Interviewer: What is the target?

Designer: A DUF6968 domain-containing protein from Myxococcia, or possibly one domain of it. The binder is an antibody Fv.

Interviewer: The target sequence is: MKGAIASVEIFVAEAGTTEGQRRRLTLTVTAPDRADDGGGWMCRVALADLHRPTAVTGLDSVSALGAAIAQARAWLDALDAQGATLFRDRKGESRFQLE

The starting Fv is: VH: EVQLVESGGGLIQPGGSLRLSCAASGLTLSSYDMSWVRQAPGKGLEWVSVIDTGGSTYYADSVKGRFTISRDNSKNTLYLQMNSLRAEDTAVYYCARDAGPLKSWGQGTLVTVSS VL: DIQMTQSPSSLSASVGDRVTITCQASQDGYGGPNWYQQKPGKAPKLLIYDADDLETGVPSRFSGSGSGTDFTFTISSLQPEDIATYYCQQSDWDTVTFGQGTRLEIK

Predicted starting complex, target first:
Amino acid sequence: MKGAIASVEIFVAEAGTTEGQRRRLTLTVTAPDRADDGGGWMCRVALADLHRPTAVTGLDSVSALGAAIAQARAWLDALDAQGATLFRDRKGESRFQLE
Amino acid sequence: EVQLVESGGGLIQPGGSLRLSCAASGLTLSSYDMSWVRQAPGKGLEWVSVIDTGGSTYYADSVKGRFTISRDNSKNTLYLQMNSLRAEDTAVYYCARDAGPLKSWGQGTLVTVSS
Amino acid sequence: DIQMTQSPSSLSASVGDRVTITCQASQDGYGGPNWYQQKPGKAPKLLIYDADDLETGVPSRFSGSGSGTDFTFTISSLQPEDIATYYCQQSDWDTVTFGQGTRLEIK
């Protein structure tokens, strides 16, 4: 994904699943950039294959980046609330948390 | 099991209007981004529109100003209001969960725009 | 806007053959590419997402690779049930773009 400055693979075991296979999600955050209207900053975040690329905004580049991370956390928290378990590896040997 | 069922297609004259529906089961529509994709007979896939979980909407240039995507969370149903229809809008219309990849797809509903 | 150019537009191959389809983006994009299989009269089915990850339940003979603007979809050993049209796709935050499609037939 062009402009990515951070990326992590996350492996998900959904609630009620009897299969041991975990599904890969890829969280990606891009470098903040000036918004098209020039009035602020935009940062893009995606969680393939759960959430399409999403633009978030901030008053400056740091705020836009923070908003992108907050969006990623909200998505992961929603999975956890639905009973999904997150791992750093497909075998499920290490739990994942976005700190 | 996730099911998406499109309806509301049919034959309409140029300049007419139709509203397509996509009824969802096994999936809470308000929790996901949703897209419409169309396919003219014998042709490839063409994306039409998306609505995100926050309610923001985006459209292909070919339909901007004529089509409106919306949803009714109480009915768990996605809509596509199509106005000022043209012959080139003739296609099978699919709804799909848009995760970047387009995952759960409906079976499609045919819209034919012809005199 | 990203334009996706897929090649070839059609392809004939024998059962057991290795099949390769390419997709070229006009510029680097966000999200994808994703690869879909569509059989006549049916909705498309996602096979590969995020360039190289297999969707759940998809046979391992399907794979994807590539980076930047040049991407490849491969069937390692063609089976009779793989007759279909295949599409690549990328997303941006406000648009979604498909390749033109590749019709795959058995010789």
């Amino acid at each position: 994904m062009k402009g990515a400055i951070a990326s992590v693979e996350i492996f998900v075991a959904e609630a009620g699943t009897t299969e041991g296979q975990r599904r890969r999600l890829t969280l990606t955050v891009t470098a903040p950039d000036r918004a098209d209207d020039g009035g602020g900053w935009m940062c893009r975040v995606a969680l393939a294959d759960l959430h399409r690329p999403t633009a978030v905004t901030g008053l400056d580049s740091v705020s836009a980046l923070g908003a992108a991370i907050a969006q990623a956390r909200a998505w992961l928290d929603a999975l956890d609330a639905q009973g999904a378990t997150l791992f750093r590896d497909r075998k499920g040997e290490s739990r994942f948390q976005l700190e | 099991e996730v099911q998406l069922v499109e309806s509301g297609g049919g034959l309409i004259q140029p300049g007419g209007s139709l509203r397509l529906s996509c009824a969802a089961s096994g999936l809470t529509l308000s929790s996901y981004d949703m897209s419409w994709v169309r396919q003219a007979p014998g042709k490839g896939l063409e994306w039409v529109s998306v609505i995100d979980t926050g309610g923001s909407t985006y459209y292909a240039d070919s339909v901007k100003g004529r089509f409106t995507i919306s949803r009714d969370n109480s009915k768990n149903t996605l809509y596509l209001q199509m106005n000022s229809l043209r012959a080139e809008d003739t296609a099978v219309y699919y709804c799909a969960r848009d995760a970047g990849p387009l995952k759960s797809w409906g079976q499609g509903t045919l819209v034919t725009v012809s005199s | 806007d990203i334009q996706m150019t897929q090649s070839p537009s059609s392809l004939s191959a024998s059962v057991g053959d290795r099949v390769t389809i390419t997709c070229q983006a006009s510029q680097d994009g966000y999200g994808g590419p994703n690869w879909y299989q569509q059989k006549p009269g049916k909705a498309p089915k996602l096979l590969i997402y995020d360039a190289d990850d297999l969707e759940t339940g998809v046979p391992s003979r399907f794979s994807g690779s590539g980076s930047g603007t040049d991407f490849t979809f491969t069937i390692s050993s063609l089976q009779p049930e793989d007759i279909a049209t295949y599409y690549c796709q990328q997303s941006d935050w406000d648009t979604v773009t498909f390749g033109q499609g590749t019709r795959l037939e058995i010789k």

Where is the site?

Designer: It spans a loop from Asp49 to Pro53, neighbouring strands carrying Arg23, Arg24, Thr26, Met42 and Arg44, and the N-terminus. Unprefixed residues are the target's, while H: and L: mark the binder's heavy and light chains, each numbered sequentially. Every structure and binding outcome here is computed rather than measured. Each variant is compared with the baseline, the best design so far.

Interviewer: Should L:p.Asp50Asn be avoided?

Designer: Not necessarily; it's predicted to be neutral, so the baseline stays. In CDR-L2, the amide hydrogen-bonds to Thr26 just as the acid does, suggesting that this bond needs no charge. Elsewhere, L:Trp93 gains contact with Thr54, while L:Asp53 loses its salt bridge to Arg90.

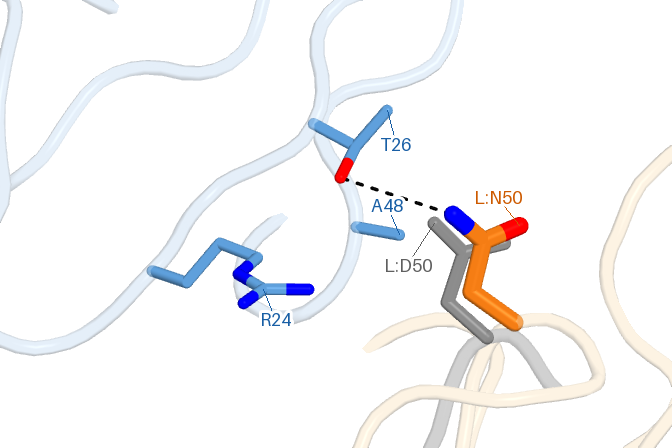
L:p.Asp50Asn near Arg24, Thr26 and Ala48, with the old side chain gray, the new one orange and target residues blue. These views use one predicted model apiece and draw its polar contacts as dashes; a bond that most other predictions lack is treated as absent in the text.

Interviewer: How does L:p.Val96Glu rank against the baseline?

Designer: Level in predicted binding, and it isn't kept. The CDR-L3 valine only grazes Arg52, whereas glutamate forms a salt bridge with it, and other light-chain residues gain packing. Arg52 already pairs with H:Asp98, so another acid may add little.

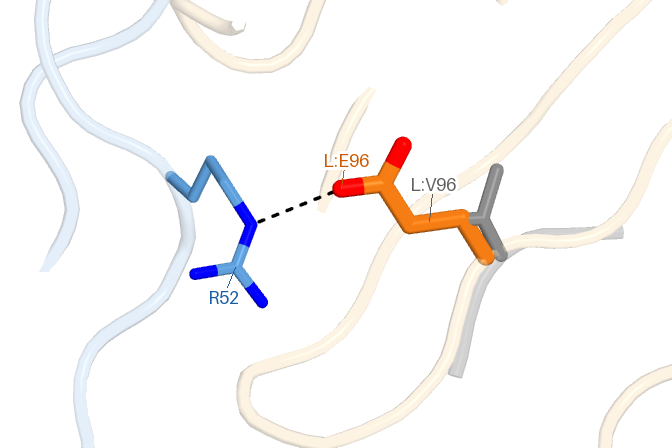
L:p.Val96Glu beside Arg52.

Interviewer: Is H:p.Asp33Gln + H:p.Val50His + L:p.Tyr49Asp an improvement or a regression?

Designer: A large predicted regression, so it's discarded. In the baseline, H:Asp33 in CDR-H1 and H:Val50 in CDR-H2 lie against Arg52. The framework residue L:Tyr49 touches Arg24 and Asp49 and hydrogen-bonds to the Arg24 backbone. The variant has no reliable pose. Crowding Arg52 or placing an acid near Asp49 could hurt, but the substitutions can't be judged separately.

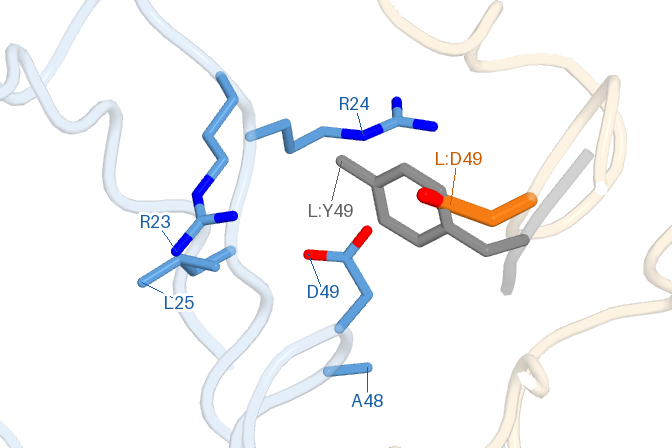
L:p.Tyr49Asp with Arg23, Arg24 and Asp49.

Interviewer: Should L:p.Tyr30Leu be avoided?

Designer: No, it boosts predicted binding and becomes the baseline. This CDR-L1 position keeps its packing against Thr30, Arg44 and Pro53, giving up Met1. Meanwhile L:Asp92 gains contact with Arg44, and L:Trp93 with Thr54. The smaller, branched side chain may simply fit this patch better.

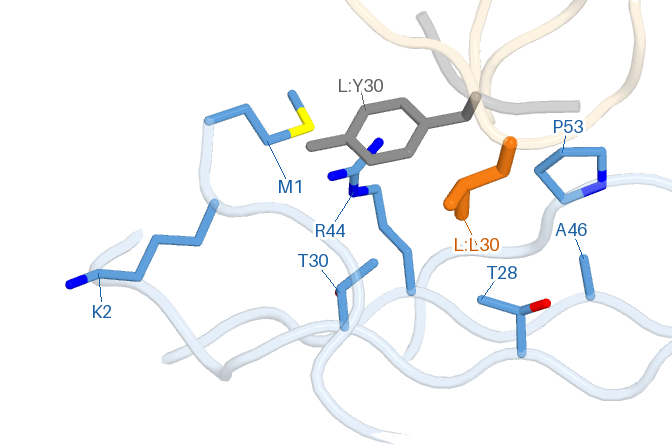
L:p.Tyr30Leu among Met1, Thr30, Arg44 and Pro53.

Interviewer: Where does H:p.Ala99Asp + L:p.Gly31Val + L:p.Ser91Asp rank?

Designer: Far below the baseline in the prediction, and it's dropped. In CDR-H3, H:Asp99 keeps alanine's contact with Leu50 and adds a backbone hydrogen bond there, but leaves Asp49. L:Val31 packs against Ala48 and Pro53, where glycine hardly reaches the target. L:Asp91 retains Pro53 and adds a salt bridge to Arg52. However, L:Tyr49 loses its bond to Arg24. Repulsion between H:Asp99 and Asp49 is plausible, though nothing isolates it.

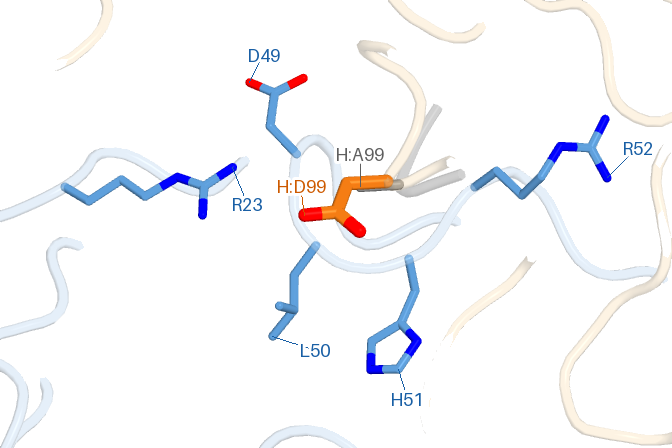
H:p.Ala99Asp beside Asp49, Leu50 and Arg52.

Interviewer: Is L:p.Trp93Met a step forward or back?

Designer: A long step back in predicted binding, so tryptophan stays. Its CDR-L3 ring covers Met42, Arg44, Thr54 and Ala55. Methionine keeps the backbone hydrogen bond to Arg52 but packs only against Met42 and Ala55, and L:Ser91 loses Pro53. A flexible chain seems a poor replacement for a broad ring.

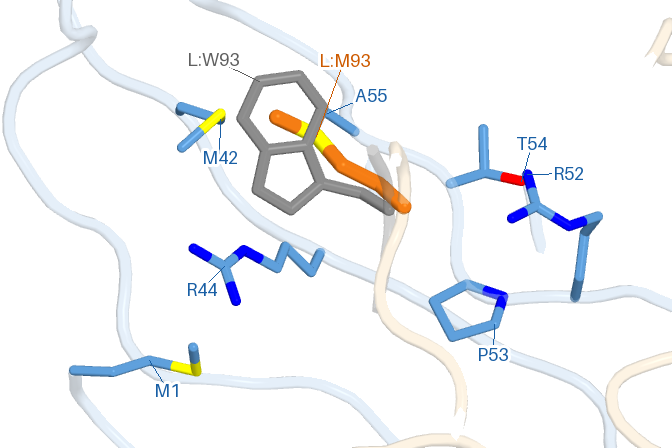
L:p.Trp93Met with Met42, Arg44, Thr54 and Ala55.

Interviewer: Should H:p.Asp33Leu be avoided?

Designer: Yes, predicted binding drops sharply. The baseline's aspartate sits against Arg52, and with leucine no dependable pose emerges. I infer that the arginine wants a small, acidic neighbour here, which a hydrophobic side chain can't supply.

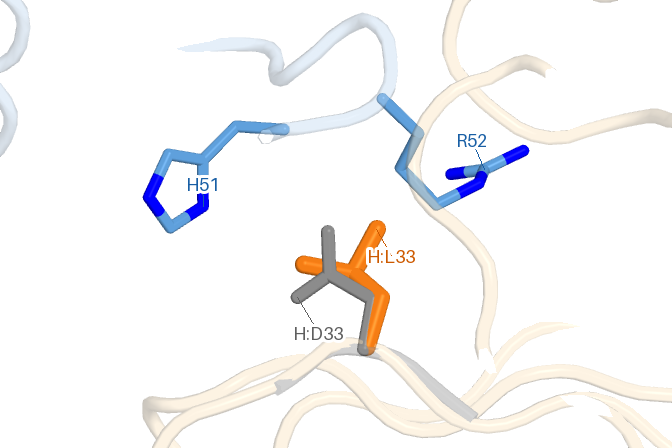
H:p.Asp33Leu laid onto the earlier design's pose, beside His51 and Arg52.

Interviewer: How should L:p.Trp93Leu be ranked?

Designer: Below the baseline in predicted binding, so it's set aside. Leucine keeps all of tryptophan's partners and adds Met1, although L:Asp92 loses Arg44. That hardly explains the drop. Taken with methionine, it suggests that a flat aromatic face matters beyond which residues are touched.

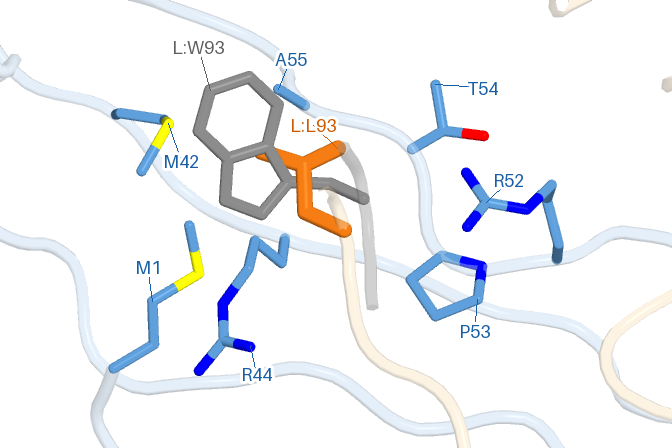
L:p.Trp93Leu with Met1, Met42, Arg44, Thr54 and Ala55.

Interviewer: Is L:p.Leu30Pro an improvement or a regression?

Designer: A predicted regression, so leucine remains. Proline still meets Arg44 and Pro53 but exchanges Thr30 for Met1. Its short ring also constrains the backbone, which may not suit CDR-L1. Being smaller than tyrosine is apparently not enough.

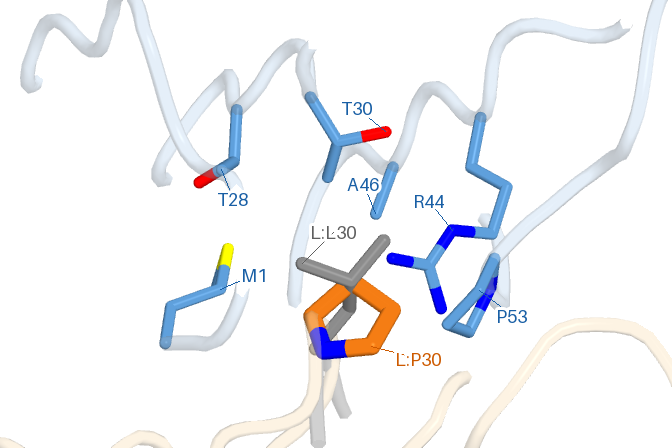
L:p.Leu30Pro among Met1, Thr30, Arg44 and Pro53.

Interviewer: Should H:p.Val50Glu be avoided?

Designer: Yes, it's expected to weaken binding. Glutamate preserves valine's packing against Arg52 and adds a salt bridge, while L:Ser91 loses Pro53. With H:Asp33 and H:Asp98 already around that arginine, the cost of burying another acid may exceed the gain.

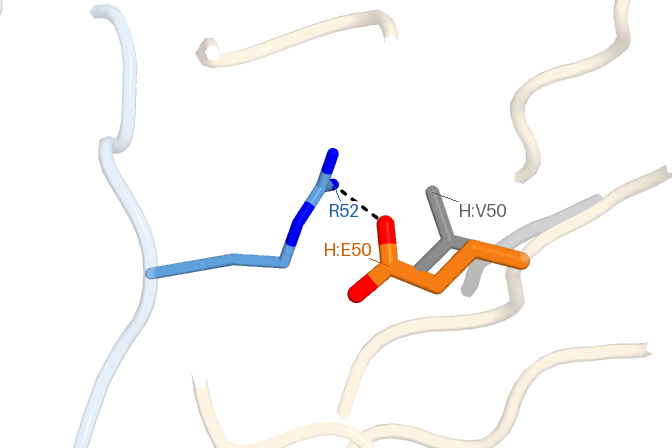
H:p.Val50Glu beside Arg52.

Interviewer: How does L:p.Trp93Tyr rank?

Designer: Level with the baseline in the prediction, so tryptophan is retained. Tyrosine covers the same residues plus Pro53 and keeps the backbone bond to Arg52, while L:Leu30 picks up Met1. Since methionine and leucine both fall short, an aromatic ring looks like the useful feature.

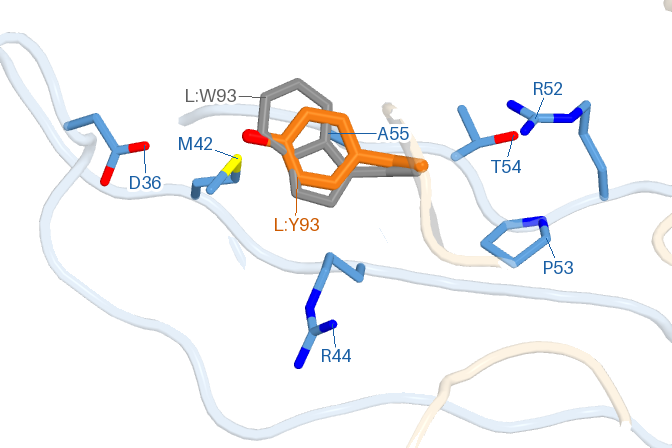
L:p.Trp93Tyr with Met42, Arg44, Pro53, Thr54 and Ala55.

Interviewer: Is H:p.Asp98His better or worse?

Designer: Far worse by prediction, and it isn't adopted. The CDR-H3 aspartate packs against Arg52 and forms a salt bridge with it. Histidine is bulkier and lacks the negative charge, and the complex can no longer be placed with confidence. That charge pair probably anchors the interface.

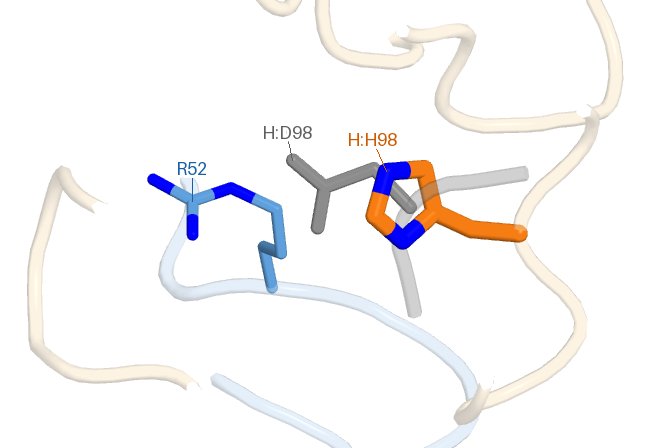
H:p.Asp98His beside Arg52.

Interviewer: Should H:p.Ala99Gly be avoided?

Designer: Not necessarily; computed binding is about the same, and alanine stays. Alanine rests on Asp49 and Leu50, whereas glycine only brushes the stretch from Leu47 to Arg52. The methyl group appears to contribute little.

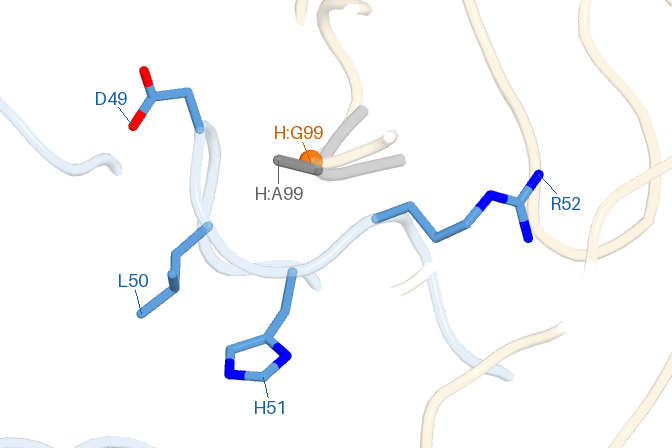
H:p.Ala99Gly along Asp49, Leu50, His51 and Arg52.

Interviewer: Where does H:p.Gly100Ser rank?

Designer: Above the baseline in predicted binding, and it's carried forward. Glycine grazes Arg52, and serine lightly touches both Arg52 and Ala48. Such faint contacts don't explain the gain. Serine may steady CDR-H3 by limiting its backbone freedom.

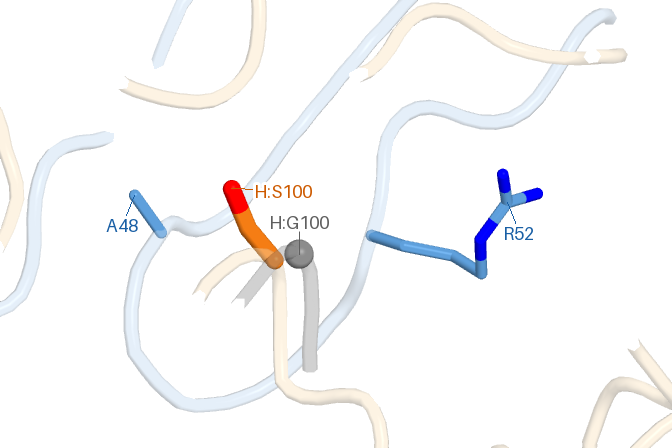
H:p.Gly100Ser near Ala48 and Arg52.

Interviewer: Is L:p.Tyr49Trp an improvement or a regression?

Designer: A predicted regression, so it's left out. Tryptophan keeps Asp49 and reaches Ala48, but tyrosine's hydrogen bond to the Arg24 backbone disappears. L:Asp50 also loses its backbone bond to Arg24, and L:Asp53 its salt bridge to Arg90. The larger ring may disturb how CDR-L2 meets the strand.

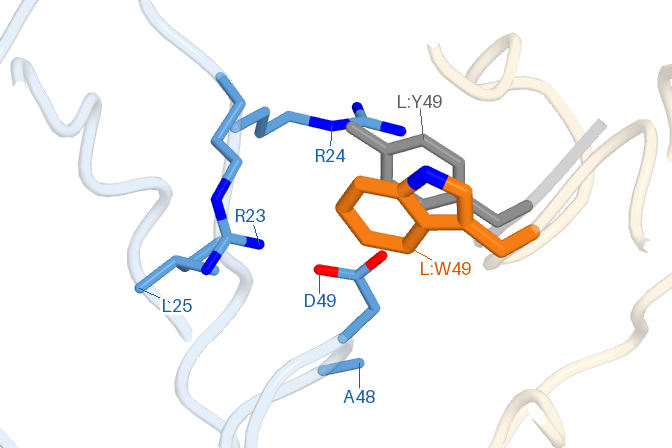
L:p.Tyr49Trp with Arg24, Ala48 and Asp49.

Interviewer: Should L:p.Gly31Asp + L:p.Tyr49Lys + L:p.Asp53Gln be avoided?

Designer: No, the combination raises predicted binding and becomes the baseline. L:Asp31 packs against Pro53, which glycine only skims. L:Lys49 trades tyrosine's bond to Arg24 for a salt bridge with Asp49, despite lying near the positive Arg23. L:Gln53 gives up salt bridges to Arg24 and Arg90 but hydrogen-bonds to the Arg24 backbone, perhaps taking over tyrosine's role. Some packing is lost, by L:Leu30 on Thr30 and Arg44 and by H:Lys103 on Asp49. The credit belongs to the set as a whole.

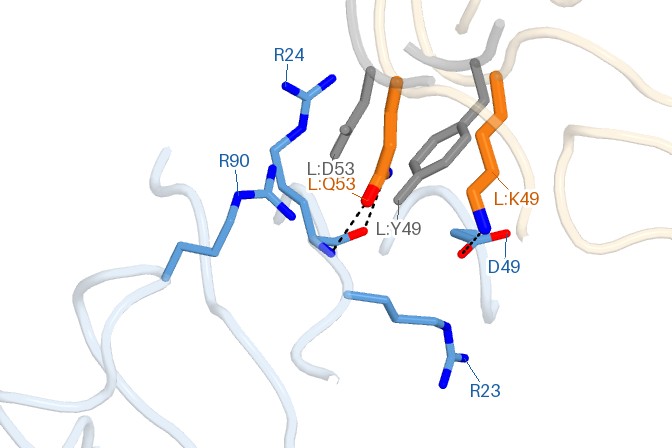
L:p.Tyr49Lys + L:p.Asp53Gln with Arg23, Arg24, Asp49 and Arg90.

Interviewer: How should L:p.Gln53Arg be ranked?

Designer: Below the baseline in predicted binding, so glutamine stays. Arginine keeps the packing and backbone bond with Arg24 but brings a like charge close to it. L:Asp50 also loses its salt bridge and backbone bond to Arg24 and its hydrogen bond to Thr26. Repulsion plausibly unsettles this part of CDR-L2.

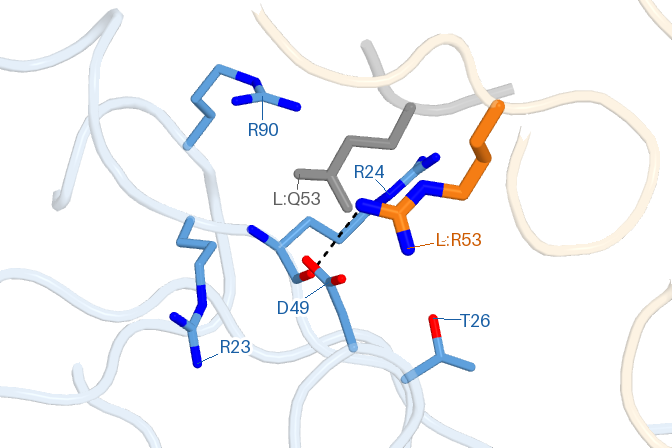
L:p.Gln53Arg with Arg24, Thr26 and Arg90.

Interviewer: Which design is best overall?

Designer: The one carrying H:p.Gly100Ser + L:p.Tyr30Leu + L:p.Gly31Asp + L:p.Tyr49Lys + L:p.Asp53Gln. It has a confidently modelled interface and is predicted to bind far better than the start.

Its sequence is: VH: EVQLVESGGGLIQPGGSLRLSCAASGLTLSSYDMSWVRQAPGKGLEWVSVIDTGGSTYYADSVKGRFTISRDNSKNTLYLQMNSLRAEDTAVYYCARDASPLKSWGQGTLVTVSS VL: DIQMTQSPSSLSASVGDRVTITCQASQDGLDGPNWYQQKPGKAPKLLIKDADQLETGVPSRFSGSGSGTDFTFTISSLQPEDIATYYCQQSDWDTVTFGQGTRLEIK

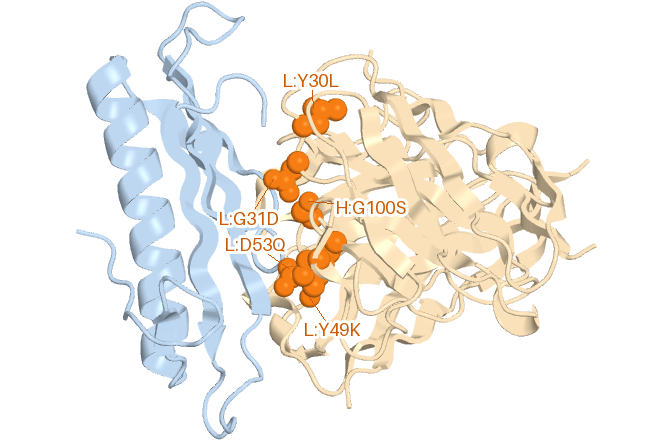
The whole final complex, with the target pale blue, the binder pale orange and side chains that differ from the start as orange spheres.

Interviewer: So what does this target want from a binder?

Designer: The predictions favor holding Arg52 between H:Asp33 and H:Asp98, with valine at H:50 and backbone bonds from CDR-L3. They favor an aromatic ring at L:93 over Met42, Arg44 and Ala55, leucine at L:30 and serine at H:100, while H:99 can be alanine or glycine. Along the Arg24 strand, L:Asp50 and L:Asp52 supply acids. Lysine at L:49 facing Asp49, glutamine at L:53 and aspartate at L:31 are favored as a group.

The predictions argue against leucine at H:33, histidine at H:98, aliphatic side chains at L:93, proline at L:30, tryptophan at L:49 and arginine at L:53. Extra acids around Arg52 bring no predicted gain, even when they form salt bridges.